Engineer: The target is a PilZ domain-containing protein from Thiotrichaceae: MDDTQQAQHKHSRGDGNPASLSMAIAEKSALHASYMPFIKDGALFVPTTERFGLHDEVVLHLRLVEDGKKLLIPGRVVWISPGIGQRGTSPGVGLQFTGEHRFRVKQFIEEMLGELLKQPTANPAY

The starting antibody Fv, numbered sequentially along each chain, is: VH: QVQLVQSGAEVKKPGASVKVSCKASGYTFTKYEIHWVRQAPGQGLEWMGRIYPESGDTKYAPRLQDRVTMTRDTSTSTVYMELSSLRSEDTAVYYCARHSLLGSDDYWGQGTTVTVSS VL: DVVMTQSPLSLPVTLGQPASISCKSSQSLPEFDDDIYLHWFQQRPGQSPRRLIYKISNRDSGVPDRFSGSGSGTDFTLKISRVEAEDVGVYYCMQDTQYPWTFGQGTRLEIK

Predicted structure:
């Protein structure tokens, strides 16, 4: 099964508006692979070729295709794929959940994953 | 099997403080917010605030922000709500609750009656 | 603060007949997703509140199918298709999209 995680982004560099990224997750196994519970308050790995700095504020437009759900997730870049965003690596960033509803976001994702949370990440994209 | 069990009724004088406990069992305590809601006699429900037990992070209703403190003890799976500078209008039943955003898992404590009288 | 306004505040109903409770929010209830976080609670006499419906129309576990929720924008409705004796109590709508979380004033359902 090919779990395709694609991110689209909006530039905010240069002109002051918050950056945004988009990501479509086809099914729960892809959500599980992207979820980073080991980061404080939770995080998602977002594939992207856009360059970000650590601590950049980004709003993630997440679409859960199988469930027909869209989430708007404030986040901060806390991890960047190793500096070789070259062939053979998965470029992307880890977005730590931020904002006053961050625990709602974390809880929402963990409820979606259910029993999958008990399993080790089978396919870490990072 | 999820349970939220609260401490017993309290009678207090104006100006005192009250601390109500809520002991959780039957689930992973650190993974769900606990909310506090109160109800004055014959009145509706008022949200007071919430705590996230893993970090201890809190958010309070603005009307109560200067008098309410919520804490937790992860070793006993217990949250606490303390209300200071009590007034007669603080007479109410105080509930703790755990909400699920996606499922049918909504759990409430049995309520704790706090009476403030001179 | 988002104000939730219920009507009617008192709802006497003949046993076996339908009942309908309205809830209106002072502003639309969007948040970080496209779901509307509007919920309905029941409080029977002497008991803790119990959630019946979450996110407009989803019944919690153990809630009879005679309860249904609907709505969009700022207007929401709880319906009971055939009122039973055990339905006596106070019903609250509630939003948890913006802090502080707010409840409607409550609708007291009574059997005539």
């Amino acid at each position: 099964m090919d779990d395709t995680q694609q991110a689209q982004h909006k530039h905010s560099r240069g002109d002051g508006n918050p950056a945004s990224l988009s990501m479509a997750i086809a099914e729960k196994s892809a959500l599980h692979a992207s979820y980073m519970p080991f980061i404080k308050d939770g995080a998602l790995f977002v594939p992207t070729t856009e360059r970000f700095g650590l601590h950049d504020e980004v709003v993630l437009h997440l679409r859960l295709v199988e469930d027909g759900k869209k989430l708007l997730i404030p986040g901060r870049v806390v991890w960047i794929s190793p500096g070789i965003g070259q062939r053979g690596t998965s470029p992307g960033v880890g977005l730590q959940f931020t904002g006053e509803h961050r625990f709602r976001v974390k809880q929402f994702i963990e409820e979606m994953l259910g029993e999958l949370l008990k399993q080790p990440t089978a396919n870490p994209a990072y | 099997q999820v349970q939220l069990v609260q401490s017993g009724a309290e009678v207090k004088k104006p100006g005192a403080s009250v601390k109500v406990s809520c002991k959780a069992s039957g689930y992973t305590f650190t993974k769900y917010e606990i909310h506090w809601v109160r109800q004055a006699p014959g009145q509706g429900l008022e949200w007071m605030g919430r705590i996230y037990p893993e970090s201890g992070d809190t958010k309070y209703a603005p009307r109560l922000q200067d008098r309410v403190t919520m804490t937790r003890d992860t070793s006993t799976s217990t949250v606490y709500m303390e209300l200071s500078s009590l007034r007669s209008e603080d007479t109410a039943v105080y509930y703790c609750a755990r909400h699920s955003l996606l499922g049918s898992d909504d759990y409430w404590g049995q309520g704790t009656t706090v009476t403030v009288s001179s | 603060d988002v104000v939730m306004t219920q009507s009617p505040l008192s709802l006497p109903v003949t046993l076996g007949q339908p009942a309908s409770i309205s809830c209106k929010s002072s502003q639309s209830l969007p948040e970080f997703d496209d779901d509307i976080y509007l919920h309905w609670f029941q409080q029977r006499p002497g008991q803790s509140p119990r959630r019946l419906i979450y996110k407009i129309s989803n019944r919690d576990s153990g809630v009879p199918d005679r309860f249904s929720g609907s709505g969009s924008g700022t207007d929401f409705t709880l319906k009971i298709s055939r009122v039973e004796a055990e339905d006596v109590g106070v019903y609250y709508c509630m939003q948890d999209t913006q802090y502080p979380w707010t409840f409607g004033q409550g609708t007291r359902l009574e059997i005539k």

Analyst: All structures and outcomes here come from computational predictions of the interface, not from measurements.

Engineer: The first candidate pairs heavy-chain H99Y with light-chain F32N. What happens?

Analyst: Heavy-chain His99 makes a backbone hydrogen bond to target Gln107, while light-chain Phe32 rests against target Leu71, Leu72 and Val105. Predicted binding is unchanged. The tyrosine hydrogen-bonds to target Arg104 and the asparagine keeps only Leu72, so gains may offset losses.

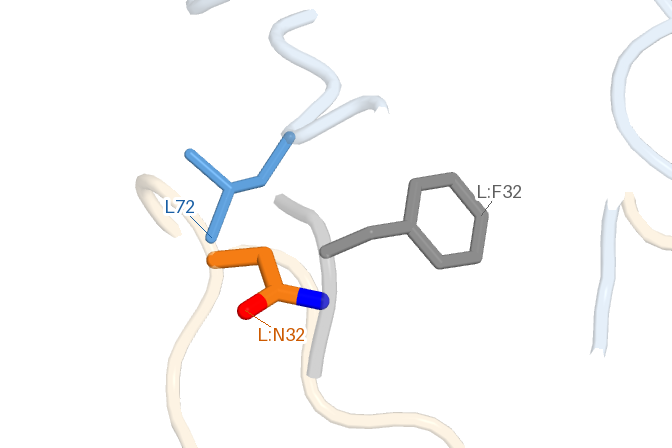
Light-chain F32N near target Leu72, with the parent overlaid on the new pose, the old side chain gray, the new orange and the target blue. Dashes in these pictures mark polar contacts in a single prediction; the text follows the consensus of the predictions, so the two can differ.

Engineer: What about heavy-chain L102N?

Analyst: The leucine contacts target Phe108, Glu111 and Met112. Predicted affinity stays level. Asparagine loses Met112 but hydrogen-bonds to the Phe108 backbone, which may compensate.

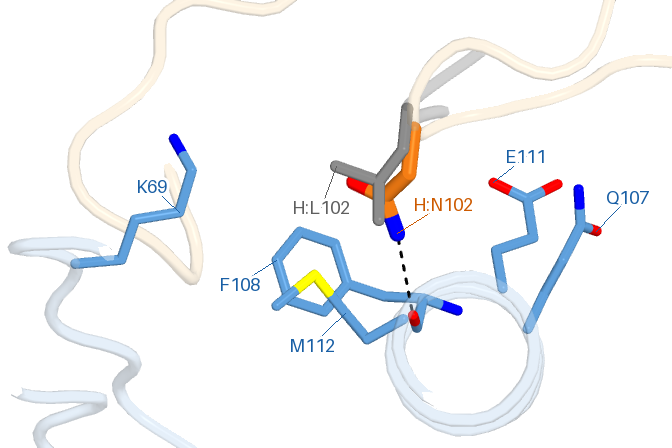
Heavy-chain L102N with target Phe108, Glu111 and Met112.

Engineer: And heavy-chain S100G, also in CDR-H3?

Analyst: The serine hydrogen-bonds to target Glu111. The candidate matches the parent in silico. Glycine only grazes target Gln107 and Glu111, suggesting that the bond is dispensable.

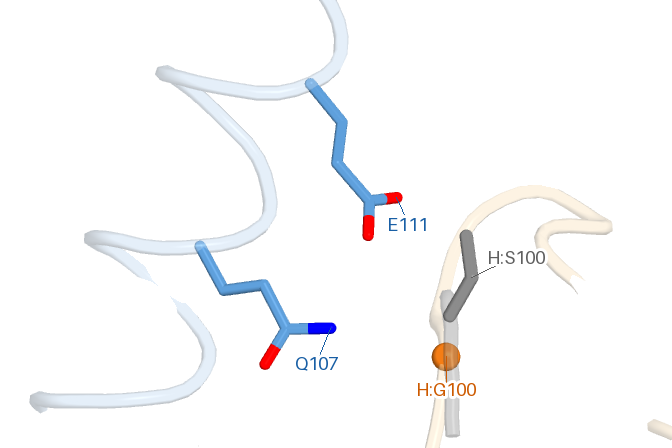
Heavy-chain S100G beside target Gln107 and Glu111.

Engineer: Suppose heavy-chain S100G comes with light-chain D96G?

Analyst: Alongside the serine's bond, the aspartate forms a salt bridge with target Arg104. Predicted binding is again unchanged. Light-chain Gly96 retains a backbone hydrogen bond to Arg104, and light-chain Tyr37 settles against that arginine, perhaps covering for the lost bridge.

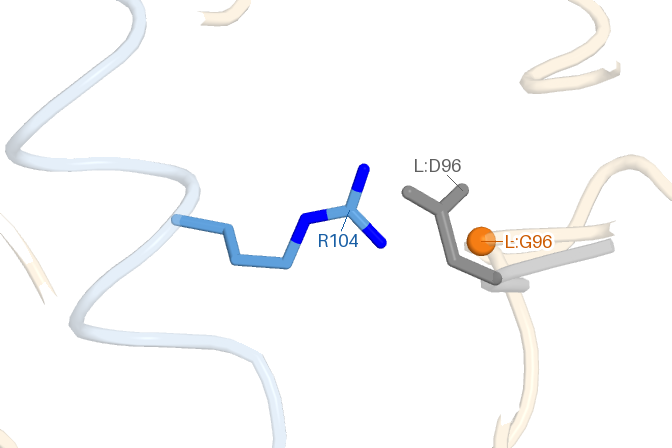
Light-chain D96G beside target Arg104.

Engineer: How does heavy-chain S55L fare?

Analyst: This CDR-H2 serine just brushes target Phe103. The mutation is expected to hurt. Leucine reaches target Phe103 and Asp41, and crowding a charged group with hydrocarbon may be costly.

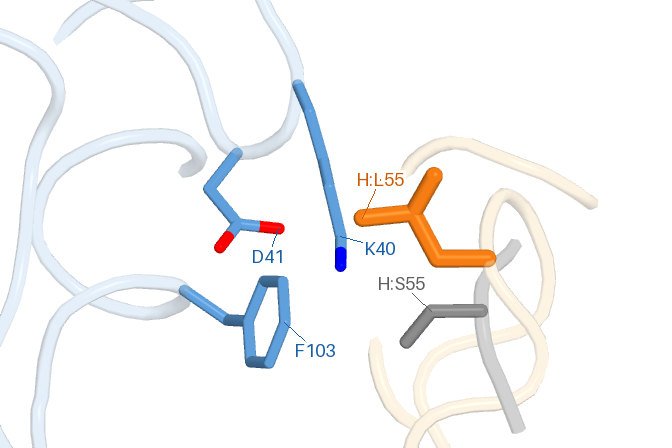
Heavy-chain S55L with target Lys40, Asp41 and Phe103.

Engineer: What about heavy-chain Y52E with light-chain F32L?

Analyst: The tyrosine lies against target Phe103 and Lys106, and the phenylalanine against target Leu71, Leu72 and Val105. Predicted binding is reduced. Glutamate keeps Phe103 but approaches the like-charged target Asp41, while leucine makes only glancing contacts. Repulsion, lost aromatic packing or both could be responsible.

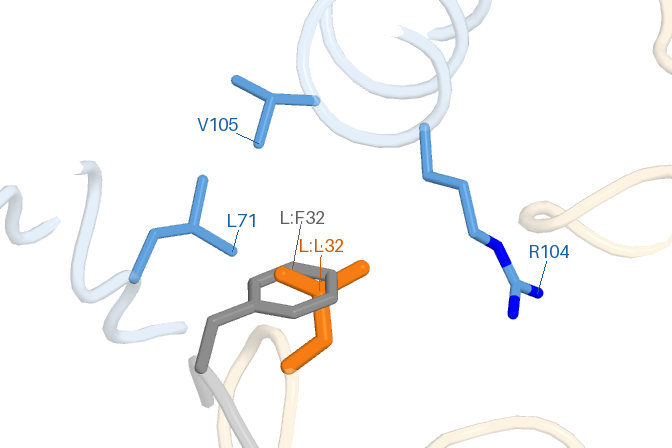
Light-chain F32L near target Leu71, Arg104 and Val105, with the parent overlaid on the new pose.

Engineer: And heavy-chain E54A?

Analyst: The glutamate forms a salt bridge with target Lys106. Predicted affinity is about the same. Alanine makes no lasting contact, so the bridge probably adds little, as is common for charge pairs exposed to water.

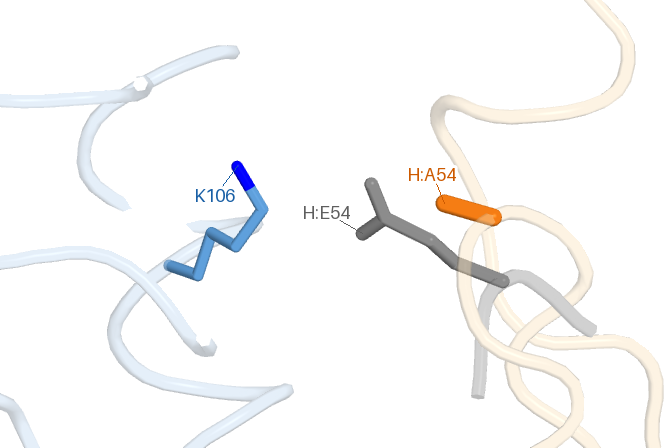
Heavy-chain E54A near target Lys106.

Engineer: What does heavy-chain R50Q do?

Analyst: The arginine only skims target Glu100 and Phe103. The mutation is expected to be neutral. Glutamine has no stable contact, and there was apparently little to lose.

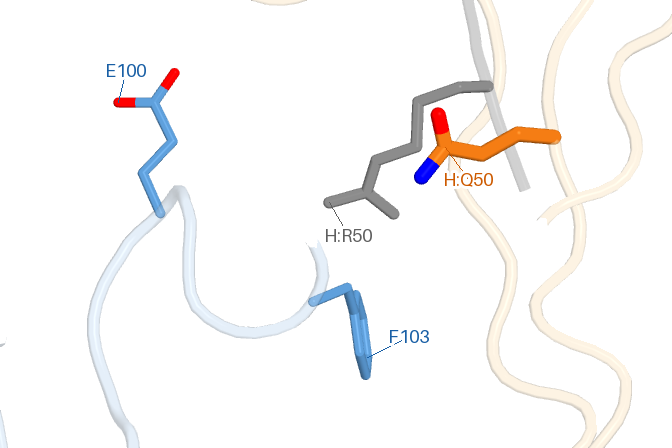
Heavy-chain R50Q near target Glu100 and Phe103.

Engineer: And heavy-chain D57N?

Analyst: The aspartate pairs with target Arg102 and touches Phe103. Predicted binding is unchanged, so the starting design remains the parent. Asparagine keeps the Phe103 contact without the salt bridge, suggesting that the charge is optional.

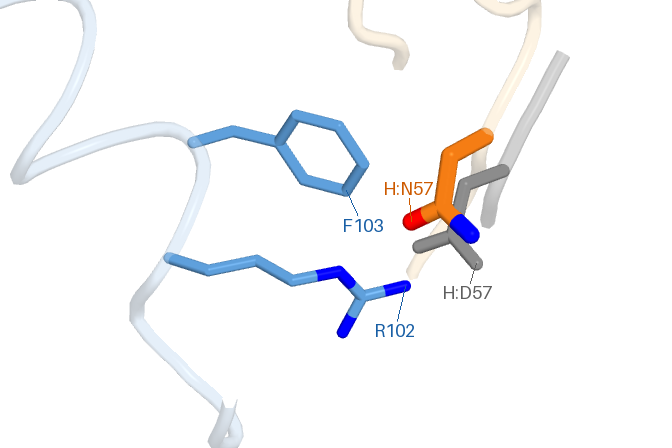
Heavy-chain D57N with target Arg102 and Phe103.

Engineer: What about heavy-chain L102V with light-chain D96G?

Analyst: The leucine contacts target Phe108, Glu111 and Met112, and the aspartate bridges to target Arg104. This candidate outperforms the parent in silico and replaces it. Valine keeps the leucine's partners, glycine keeps the backbone bond to Arg104, and heavy-chain Gly103 gains a backbone hydrogen bond to target Glu111. CDR-H3 may sit more snugly, but neither mutation appears alone, so the credit stays with the pair.

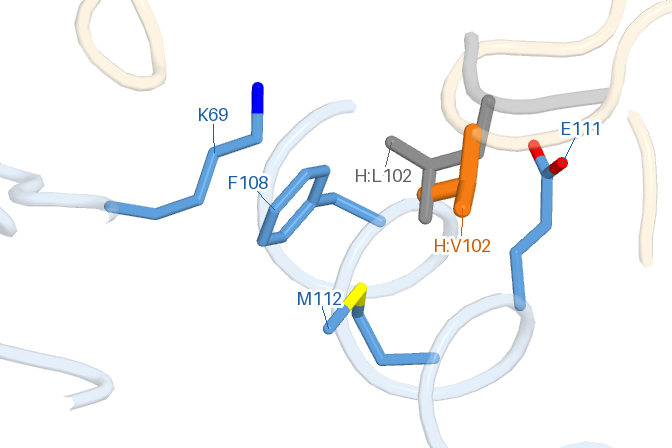
Heavy-chain L102V with target Phe108, Glu111 and Met112.

Engineer: How does heavy-chain K31R fare on that parent?

Analyst: This CDR-H1 lysine forms a salt bridge with target Glu110 but lies near the positive target Lys106. Predicted affinity is higher, and the mutation is carried forward. Arginine keeps the bridge and reaches target Leu117, so extra packing and less repulsion from Lys106 are plausible reasons.

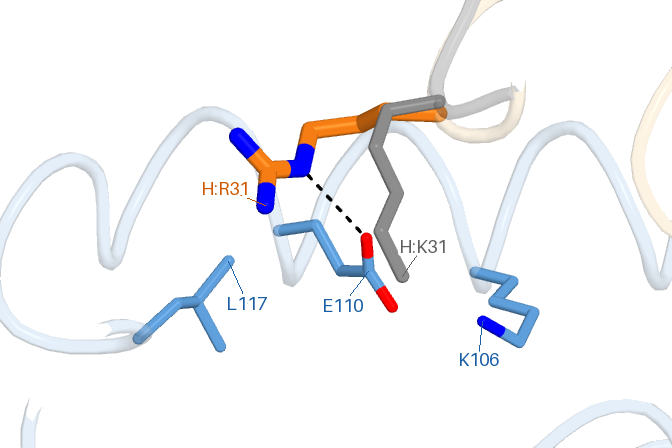
Heavy-chain K31R with target Lys106, Glu110 and Leu117.

Engineer: And heavy-chain L101D?

Analyst: The leucine nestles among target Arg104, Gln107 and Phe108, with a backbone hydrogen bond to Glu111. The mutation is predicted to impair binding and is dropped. Aspartate gains a salt bridge with Arg104 but loses the other partners. A charge pair seems a poor substitute for that packing.

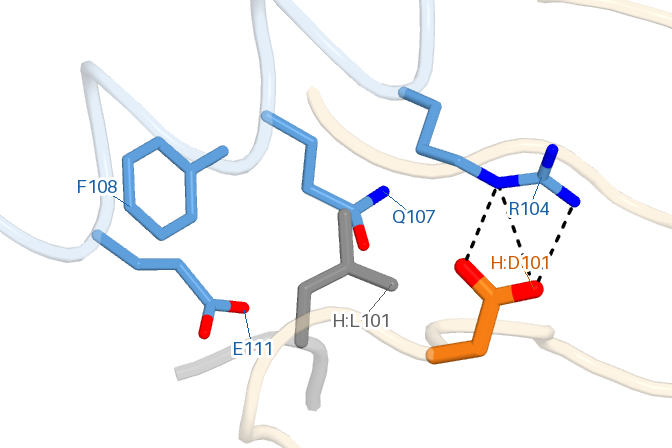
Heavy-chain L101D with target Arg104, Gln107, Phe108 and Glu111.

Engineer: What does light-chain D33L do?

Analyst: In the parent, this CDR-L1 aspartate bridges to target Lys69 and lies against target Leu71 and Phe108. Predicted binding is improved, making this candidate the parent. Leucine gives up the bridge, keeps Leu71 and Phe108, and adds target Val105. That hydrophobic patch likely suits a nonpolar side chain better than a charged one.

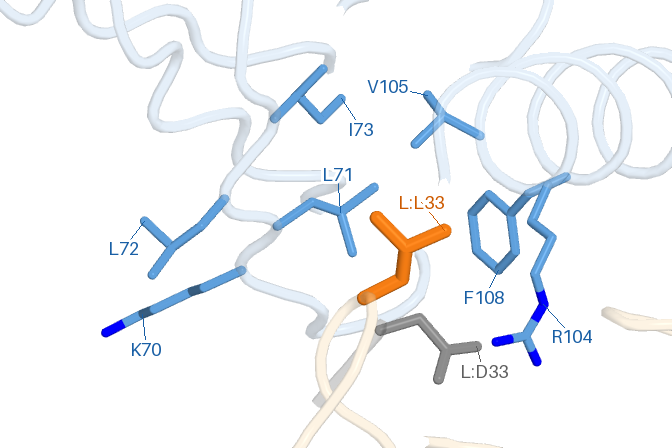
Light-chain D33L with target Leu71, Val105 and Phe108.

Engineer: And heavy-chain L101R?

Analyst: The leucine still sits among target Arg104, Gln107 and Phe108. Predicted affinity is far lower, so the parent stays. Arginine preserves those contacts but brings its positive charge close to Arg104, which probably repels it.

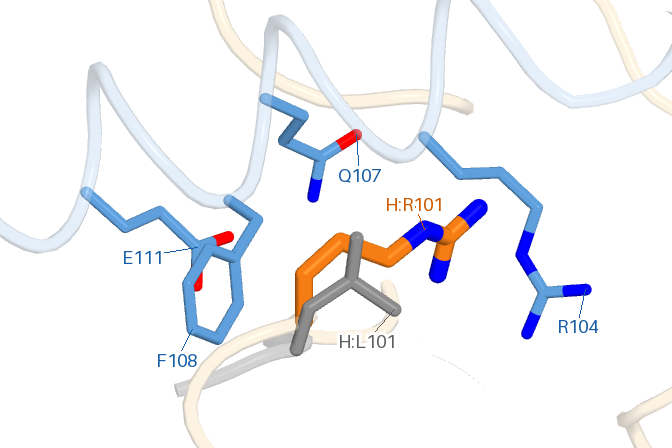
Heavy-chain L101R with target Arg104, Gln107, Phe108 and Glu111.

Engineer: Which candidate ranks highest overall?

Analyst: The one carrying heavy-chain K31R and L102V with light-chain D33L and D96G. It far outperforms the starting design in silico, and its interface is modelled with confidence. Its sequence is: VH: QVQLVQSGAEVKKPGASVKVSCKASGYTFTRYEIHWVRQAPGQGLEWMGRIYPESGDTKYAPRLQDRVTMTRDTSTSTVYMELSSLRSEDTAVYYCARHSLVGSDDYWGQGTTVTVSS VL: DVVMTQSPLSLPVTLGQPASISCKSSQSLPEFLDDIYLHWFQQRPGQSPRRLIYKISNRDSGVPDRFSGSGSGTDFTLKISRVEAEDVGVYYCMQGTQYPWTFGQGTRLEIK

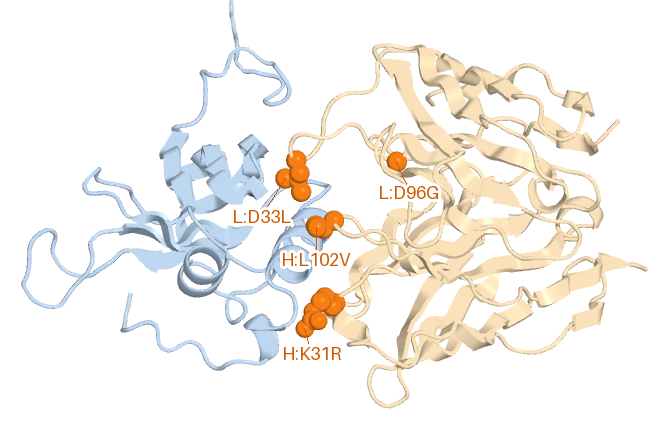
The final complex, with the target pale blue, the binder pale orange and the mutated side chains as orange spheres.

Engineer: What does this target want from a binder?

Analyst: The predictions favor nonpolar side chains around target Phe108: leucine at heavy-chain 101, leucine at light-chain 33, and valine at heavy-chain 102 together with glycine at light-chain 96. Backbone hydrogen bonds tie CDR-H3 to target Glu111. Arginine is preferred to lysine at heavy-chain 31, where it spans target Glu110 and Leu117. Heavy-chain Tyr52 and light-chain Phe32 supply aromatic packing, though their separate worth is unresolved.

The salt bridges from heavy-chain 54 and 57 each look dispensable. The predictions argue against a charge of either sign at heavy-chain 101, especially a positive one beside target Arg104, and against a bulky nonpolar residue at heavy-chain 55, next to target Asp41.